# Mutating an antibody Fv against 2-hydroxy-3-oxopropionate reductase

A proline near the start of a helix is the most distinctive residue of this site, its ring exposed among leucines, alanines and glutamates. The site belongs to 2-hydroxy-3-oxopropionate reductase from Klebsiella pneumoniae, and the sequence used may cover only one domain.

Target: MSTLPKVAVLGLGAMGHAFASNLLKNGFTVAGWNRSPARGEDLQAHGLSLHATPQQAVADAEVIISMLADGEATLEVLAQIAPACQPQAIYCQMGTIGLPETRQAIALLRELQPAMTYIDAPVSGTKAPAEKAVEVARSSAESDAMA

Starting Fv: VH: EVQLQESGPSLVKPSQTLSLTCSVTGDSITNDVWSWIRKFPGNKLEYMGYIDGPGNTYYHPSLKSRISITRDTSKNQYYLQLNSVTTEDTATYYCARFTMDYWGQGTSVTVSS VL: DIVLTQSPATLSVTPGDSVSLSCRASQSIAILLHWYQQKSHESPRLLIKYAKTLVSGIPSRFSGSGSGTDFTLSINSVETEDFGMYFCQQALRLPYTFGGGTKLEIK

Predicted complex (target, then binder):
């Protein structure tokens, strides 16, 4: 029986909270982290594993969804988590950051965890954020990619 | 291999506009982010701004009212324009790839009457 | 702006000495710190990226360490070609900023 990938959601603001909630409703194992520790507490009743550090949130994750506030926050957190990530994990940038910050994030990830995959998947303004998160997580679970 | 080369005047009068060109070879400028950096007398380095592949720009807040970074993709060049210069703009100007692994040789600009 | 403070301003050493150069950030920049060498009449040369990763082609006598606010560039057994200026640069927040530099000079 194929199992769904373990997912970490970094950033539990309005959109990140919606992502985590929808993943839980669809049967995923979800870890979460937010800089403000009170964010996401309501989702623990629905199975969210809320962690005190982003390193702990990503340690078992096969897919990492990043919904952090801006490019600076994204780079800071990515530098902290990359050594703790699984080598083959998929990092999905869903928060909007600029091209320069994206290039820095890719370069940083390649330096710290070269086997990880970076996906740039910003949220559409008319598409429900929850559908996007499920699509990304299911896509990585169903990959036929050869090593 | 990516190479960058600055060109432009070495002397500019106060209140005039400084205009510099960076010529890039070994890659298309549409494929990366390209920066201007300057080094003042006394070894102070200042990041001035960038232009990216689509043409979006960033400018240092202290320069925002007088700086413009543009490009010509057909010539594979990007440009610095700094308006209303003063003697405090005297510096060596460098173009560099955003990751700062490739730098031009630098061009010395003196602002003096 | 994030301020980077380099110390000492000048190091006078004999070839063969081992040295450490300090860079302190005014706030945490994680590992988003780069080190550059600049010799007279040359452009800056990237030595170390992300606090500790040695750039391809840079001699192994150079190393970097630190995270957060305190960073060190070390040169094990200085060679004559190593004399010049050394700058640190943070890449976390625009505008990117540089330290004031450390001059490594022959004693």
């Amino acid at each position: 029986m194929s199992t769904l990938p373990k997912v970490a959601v970094l950033g539990l603001g309005a959109m990140g909270h919606a992502f985590a909630s929808n993943l839980l409703k669809n049967g995923f194992t979800v870890a979460g982290w937010n800089r403000s520790p009170a964010r996401g507490e309501d989702l623990q009743a629905h199975g969210l594993s809320l962690h005190a550090t982003p390193q702990q949130a990503v340690a078992d994750a096969e897919v990492i969804i990043s919904m952090l506030a801006d490019g600076e926050a994204t780079l800071e957190v990515l530098a902290q988590i990359a050594p703790a990530c699984q080598p083959q994990a998929i990092y999905c940038q869903m928060g909007t950051i600029g091209l320069p910050e994206t290039r820095q994030a890719i370069a940083l990830l390649r330096e710290l965890q070269p086997a990880m995959t970076y996906i740039d998947a910003p949220v559409s303004g008319t598409k429900a954020p929850a559908e996007k998160a499920v699509e990304v997580a299911r896509s990585s679970a169903e990959s036929d990619a050869m090593a | 291999e990516v190479q960058l080369q600055e060109s432009g005047p070495s002397l500019v009068k106060p209140s005039q506009t400084l205009s510099l060109t960076c010529s890039v070879t070994g890659d298309s400028i549409t494929n990366d982010v390209w920066s201007w950096i300057r080094k003042f007398p006394g070894n102070k380095l200042e990041y001035m701004g960038y232009i990216d592949g689509p043409g979006n720009t960033y400018y240092h807040p202290s320069l925002k009212s007088r700086i413009s970074i543009t490009r010509d993709t057909s010539k594979n060049q990007y440009y610095l324009q700094l308006n209303s210069v003063t003697t405090e703009d005297t510096a060596t100007y460098y173009c560099a790839r955003f990751t700062m692994d490739y730098w031009g040789q630098g061009t010395s600009v003196t602002v003096s009457s | 702006d994030i301020v980077l403070t380099q110390s000492p301003a000048t190091l006078s050493v004999t070839p063969g000495d081992s040295v450490s150069l300090s860079c302190r950030a005014s706030q945490s920049i994680a590992i988003l710190l780069h080190w550059y060498q600049q010799k007279s009449h040359e452009s800056p040369r990237l030595l170390i990226k992300y606090a500790k990763t040695l750039v391809s082609g840079i001699p192994s006598r150079f190393s970097g360490s630190g995270s957060g606010t305190d960073f060190t560039l070390s040169i094990n057994s200085v060679e004559t070609e190593d004399f010049g200026m050394y700058f640190c640069q943070q890449a976390l927040r625009l505008p990117y900023t540089f330290g004031g530099g450390t001059k490594l000079e022959i004693k």

All structures and changes in binding came from computation, and none from experiment. Each design was compared with the parent, the best design up to that point. Binder residues are marked VH or VL and numbered sequentially along each chain, rather than by an antibody scheme; unmarked residues are the target's.

## VL p.Tyr50Lys

VL Tyr50, in CDR-L2, had no definable contacts, because the starting Fv could not be placed reliably on the target. With lysine there, the design was predicted to bind worse. Its placement was still uncertain, so no contact could explain the result, and the parent stayed.

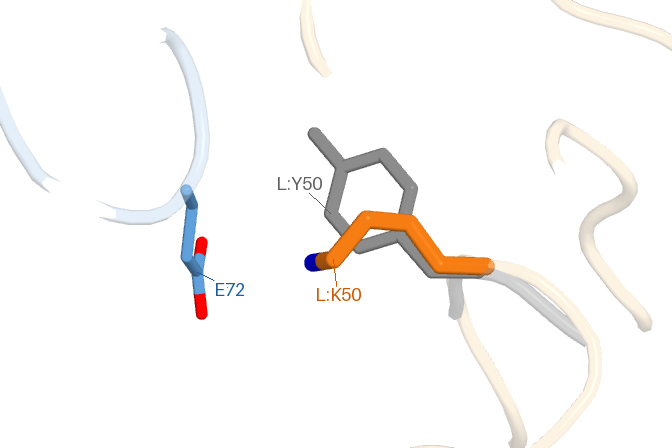
VL p.Tyr50Lys near Glu72, with the old binder overlaid on the new pose, the old side chain gray, the new one orange and target residues blue. In every panel, a dashed line is a polar contact in that particular model; the discussion ignores those that don't recur across predictions.

## VH p.Asp52Tyr

VH Asp52, in CDR-H2, likewise had no known partners. Replacing it with tyrosine brought a large predicted gain, and this design became the parent. The Fv now took up a well-defined pose, with VH Tyr52 against Leu99 and Pro100. An aromatic ring can cover such nonpolar side chains, whereas a carboxylate is costly to bury, which probably explained the difference.

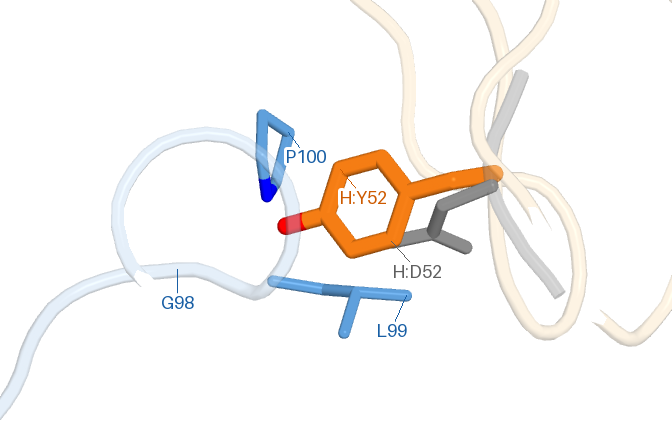
VH p.Asp52Tyr with Gly98, Leu99 and Pro100.

## VH p.Asn31Asp

VH Asn31, in CDR-H1, made a backbone hydrogen bond to Arg103. Aspartate was predicted to be harmless but no improvement, and was not kept. The backbone bond remained, and no salt bridge joined it. A main-chain contact can be indifferent to the side chain, as it seemed to be here.

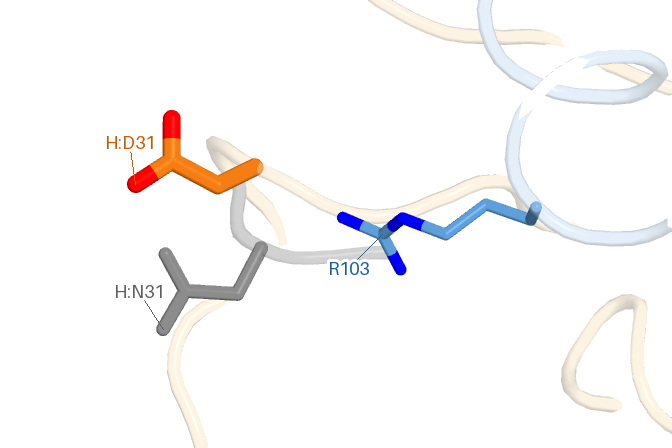
VH p.Asn31Asp with Arg103.

## VL p.Leu94Gln

VL Leu94, in CDR-L3, hydrogen-bonded to Glu72 through the backbone. The glutamine design was predicted to bind better and took over as the parent. It made the same bond, so the contacts did not explain the gain. A neutral polar side chain may simply have suited these acidic surroundings better than leucine.

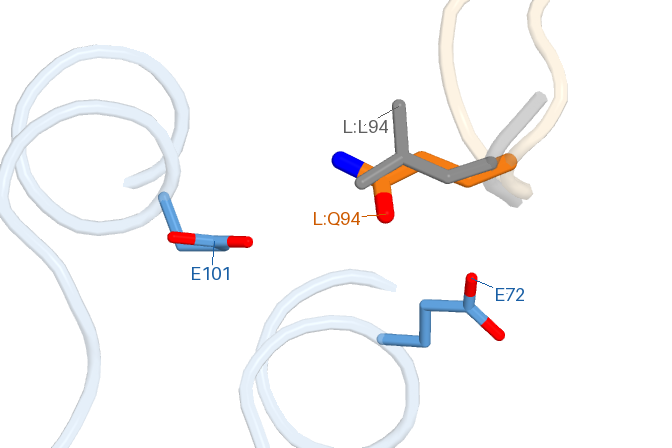
VL p.Leu94Gln with Glu72 and Glu101.

## VH p.Tyr50Gly

VH Tyr50, in CDR-H2, rested against Pro100. Glycine caused a large predicted loss and was discarded. The Fv could no longer be positioned with confidence. Proline rings pack favorably on aromatic faces, so removing this one probably took away an anchor, although glycine may also have loosened the backbone.

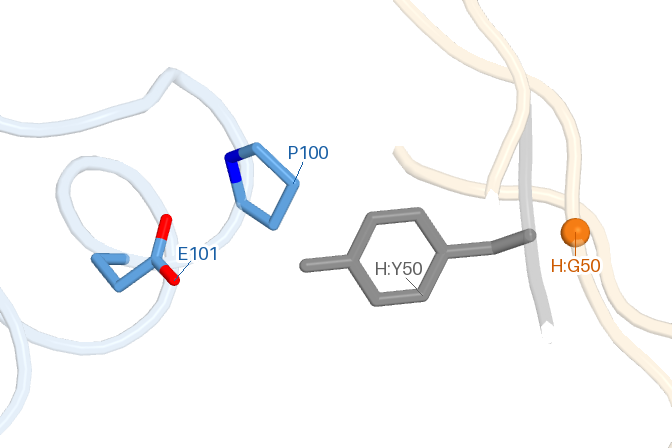
VH p.Tyr50Gly with Pro100 and Glu101.

## VL p.Ala30Phe

VL Ala30, in CDR-L1, only grazed Ala79. Phenylalanine left predicted binding about the same, and the parent was retained. The ring did reach Glu76, Ala79 and Gln80, but this largely polar patch may have offered little reward for being covered. More contact did not by itself make a better design.

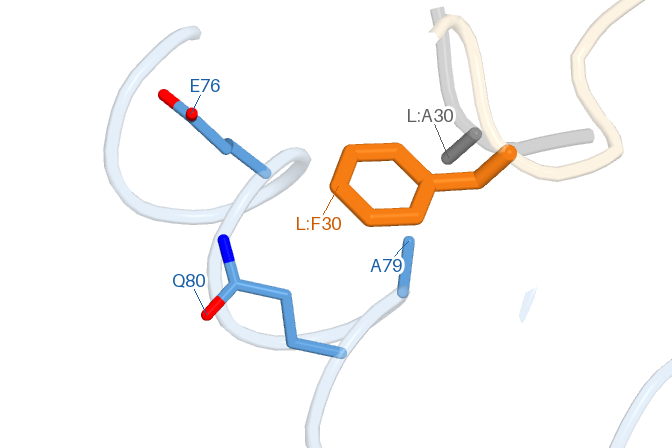
VL p.Ala30Phe with Glu76, Ala79 and Gln80.

## VL p.Tyr50Phe

In the parent's now well-defined pose, VL Tyr50 lay across Ala107, Leu108 and Glu111. Removing its hydroxyl was predicted to make no real difference, so tyrosine stayed. Phenylalanine covered the same residues. This suggested that the ring mattered more than the hydroxyl, which would also fit the earlier lysine result, though that design lacked a reliable pose.

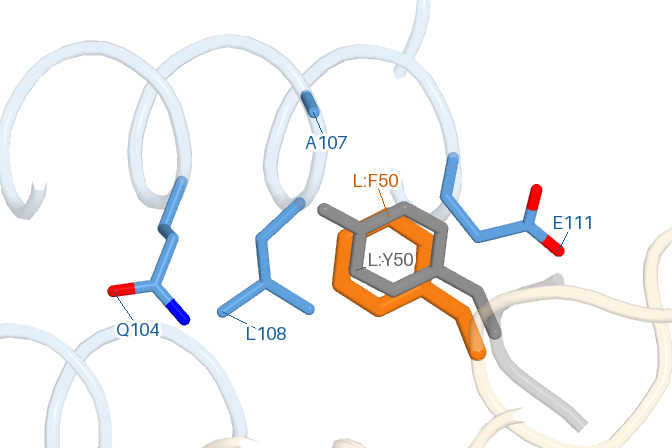
VL p.Tyr50Phe with Gln104, Ala107, Leu108 and Glu111.

## VL p.Ala91Gln

VL Ala91, in CDR-L3, formed a backbone hydrogen bond with Gln104. Glutamine gave neither a predicted gain nor a loss and was not carried forward. The backbone bond survived, while VL Leu92 lost its packing on Glu76 and VL Tyr96 its hydrogen bond to Gln104. The longer side chain apparently shifted its neighbors without finding a partner of its own.

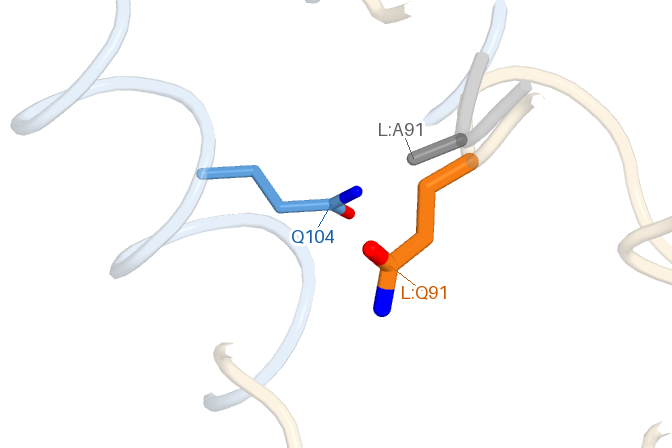
VL p.Ala91Gln with Gln104.

## VH p.Val33Pro

VH Val33, in CDR-H1, sat against Leu99 and Pro100. Proline was predicted to be harmful, and valine was retained. The new residue still touched Pro100 but no longer reached Leu99. Although similar in size, proline curls back onto its own backbone and probably filled the space less well than branched valine.

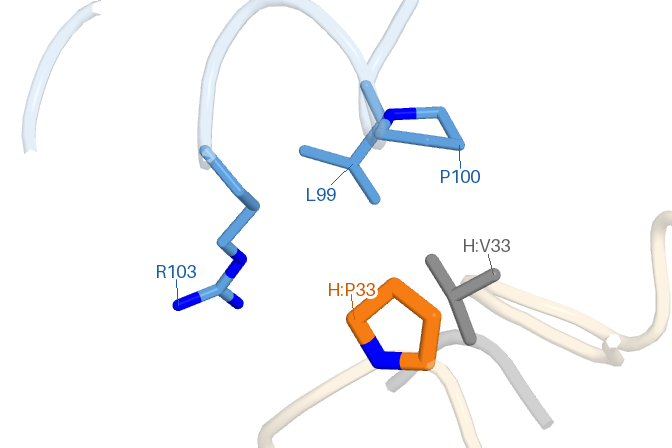
VH p.Val33Pro with Leu99, Pro100 and Arg103.

## VL p.Ala91Thr

VL Ala91, with its backbone bond to Gln104, was next changed to threonine. The result was a predicted gain, and the design became the parent. VL Thr91 kept the backbone bond and also hydrogen-bonded to Gln104 through its side chain, while VL Tyr96 gave up its bond to that residue. A short side chain may have held a hydroxyl just where the target's amide could use it, a geometry that glutamine had not matched.

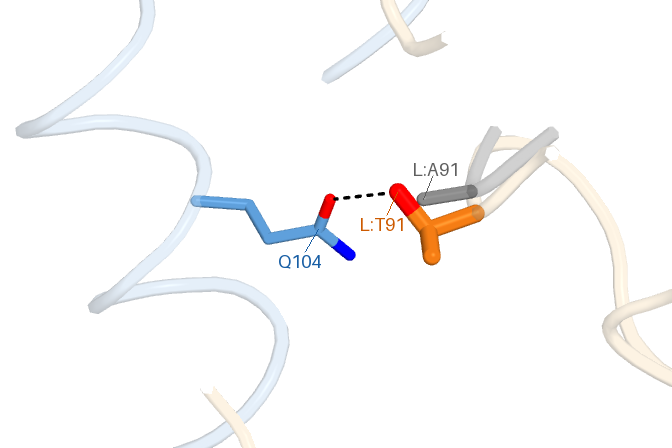
VL p.Ala91Thr with Gln104.

## VL p.Leu92Asn

VL Leu92, in CDR-L3, packed against Leu75 and Glu76. With asparagine, the design was predicted to bind far worse and was dropped. The new side chain left Leu75 and merely brushed Glu72 and Glu76, and the return of the bond from VL Tyr96 to Gln104 did not compensate. Despite the surrounding acids, this position seemed to need nonpolar contact.

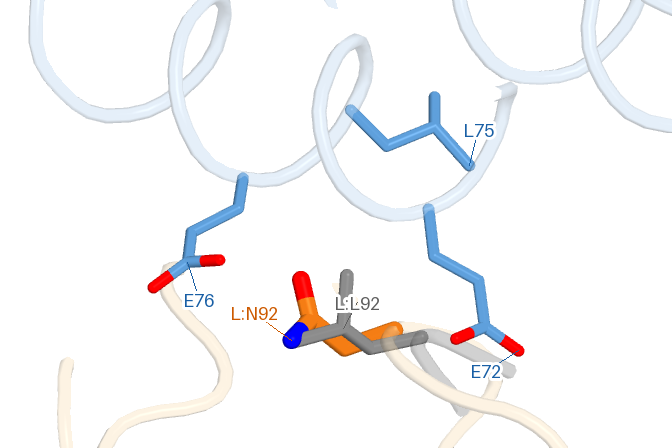
VL p.Leu92Asn with Glu72, Leu75 and Glu76.

## VH p.Val33Phe

VH Val33, still against Leu99 and Pro100, was enlarged to phenylalanine. A large predicted loss followed, leaving the parent in place. The ring touched Leu99, Pro100 and Arg103, but VH Tyr52 came off Pro100, VL Leu32 off Leu108 and VL Tyr50 off Ala107.

Contacts appeared elsewhere: VL Ala30 met Glu76, VL Ile31 met Ala79, and VL Lys49 formed a salt bridge with Glu111. Changes across both chains suggested that the bulky ring had tilted the Fv away from its better packing. Taken with the proline result, this pointed to a space that fitted valine closely.

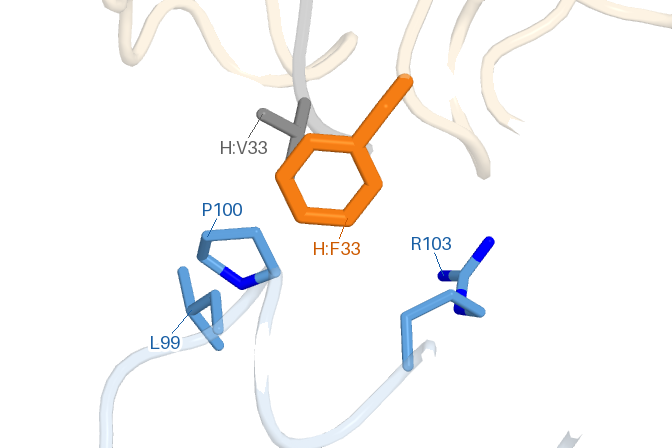
VH p.Val33Phe with Leu99, Pro100 and Arg103.

## VL p.Gln94Glu

VL Gln94 made the backbone hydrogen bond to Glu72. Glutamate, nearly identical in shape, was predicted to be very harmful and was not adopted. The bond disappeared and the new carboxylate lay close to Glu101, although VL Tyr96 regained its bond to Gln104. Repulsion between like charges was the likely cause, since uncharged leucine and glutamine had both preserved the link to Glu72.

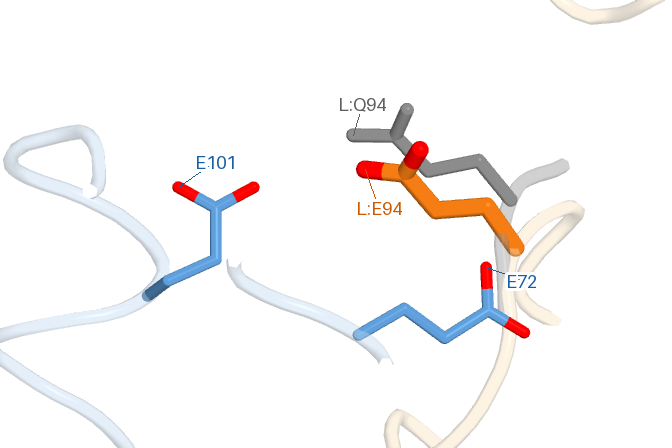
VL p.Gln94Glu with Glu72 and Glu101.

## VH p.Phe98Glu

VH Phe98, in CDR-H3, packed on Pro100 and Gln104. The glutamate design was predicted to bind worse, so phenylalanine stayed. Only a glancing contact with Pro100 remained. A flexible, charged side chain was presumably a poor substitute for a flat ring beside the proline.

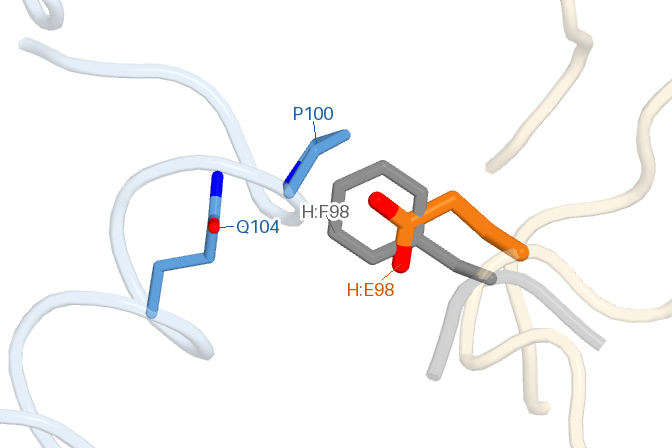
VH p.Phe98Glu with Pro100 and Gln104.

## VL p.Ile31Lys

VL Ile31, in CDR-L1, nestled against Leu108 and Leu112. Lysine produced a large predicted loss and was set aside. It kept contact with Leu112 but lost Leu108, and it made no salt bridge with nearby Glu111. The leucines probably favored a branched hydrocarbon over a slender chain with a charged tip.

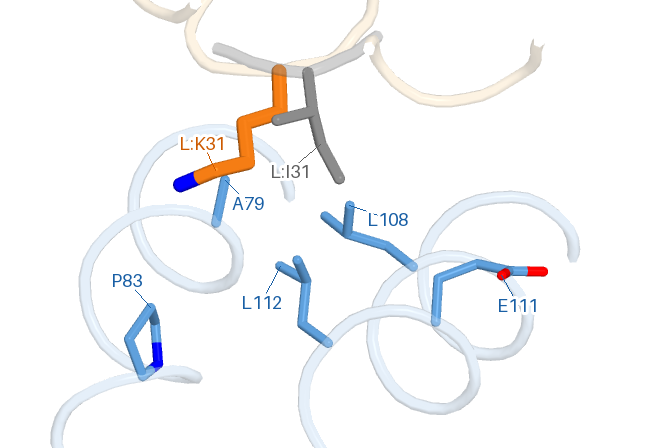
VL p.Ile31Lys with Ala79, Pro83, Leu108, Glu111 and Leu112.

## VL p.Thr91Asp

VL Thr91 hydrogen-bonded to Gln104 through both backbone and side chain. Aspartate was predicted to be harmful, and the parent stood. Only the backbone bond persisted, and VH Val33 lost touch with Leu99. Polarity alone seemed insufficient here: of the four residues tried, only threonine had engaged Gln104 with its side chain.

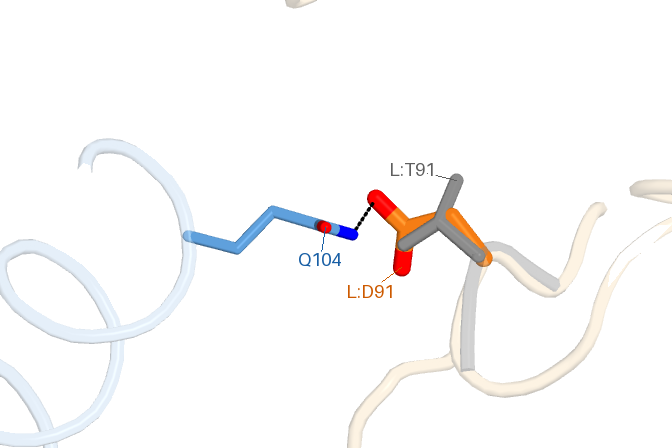
VL p.Thr91Asp with Gln104.

## The resulting Fv

The best design overall carried VH p.Asp52Tyr, VL p.Leu94Gln and VL p.Ala91Thr. It was predicted to bind far better than the starting Fv, with a confidently modelled interface.

Final Fv: VH: EVQLQESGPSLVKPSQTLSLTCSVTGDSITNDVWSWIRKFPGNKLEYMGYIYGPGNTYYHPSLKSRISITRDTSKNQYYLQLNSVTTEDTATYYCARFTMDYWGQGTSVTVSS VL: DIVLTQSPATLSVTPGDSVSLSCRASQSIAILLHWYQQKSHESPRLLIKYAKTLVSGIPSRFSGSGSGTDFTLSINSVETEDFGMYFCQQTLRQPYTFGGGTKLEIK

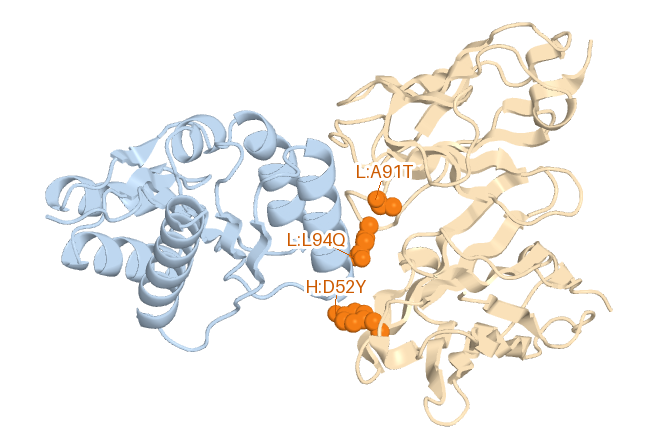
The final complex, with the target pale blue, the binder pale orange and side chains that differ from the start as orange spheres.

## What the target wanted

Around Leu99 and Pro100, the predictions favored aromatic rings at VH positions 50, 52 and 98, with a compact, branched valine at VH 33. Along the neighboring helical surface, they favored nonpolar side chains: VL Ile31 on Leu108 and Leu112, VL Leu92 on Leu75, and either tyrosine or phenylalanine at VL 50 over Ala107 and Leu108.

The preferred polar residues were uncharged, with threonine at VL 91 facing Gln104 and glutamine at VL 94 near Glu72 and Glu101. The final model also had salt bridges from VH Asp32 to Arg103 and from VL Arg93 to Glu72 and Glu76, a hydrogen bond from VL Thr53 to Glu111, and VL Leu32 against Leu108, but these positions were never varied.

Extra bulk at VL 30 and a negative charge at VH 31 brought no predicted benefit. The changes to avoid, according to the predictions, were removing the rings around Pro100, putting proline or a bulky ring at VH 33, placing polar or charged side chains against the target's leucines, and introducing an acid at VL 91 or VL 94.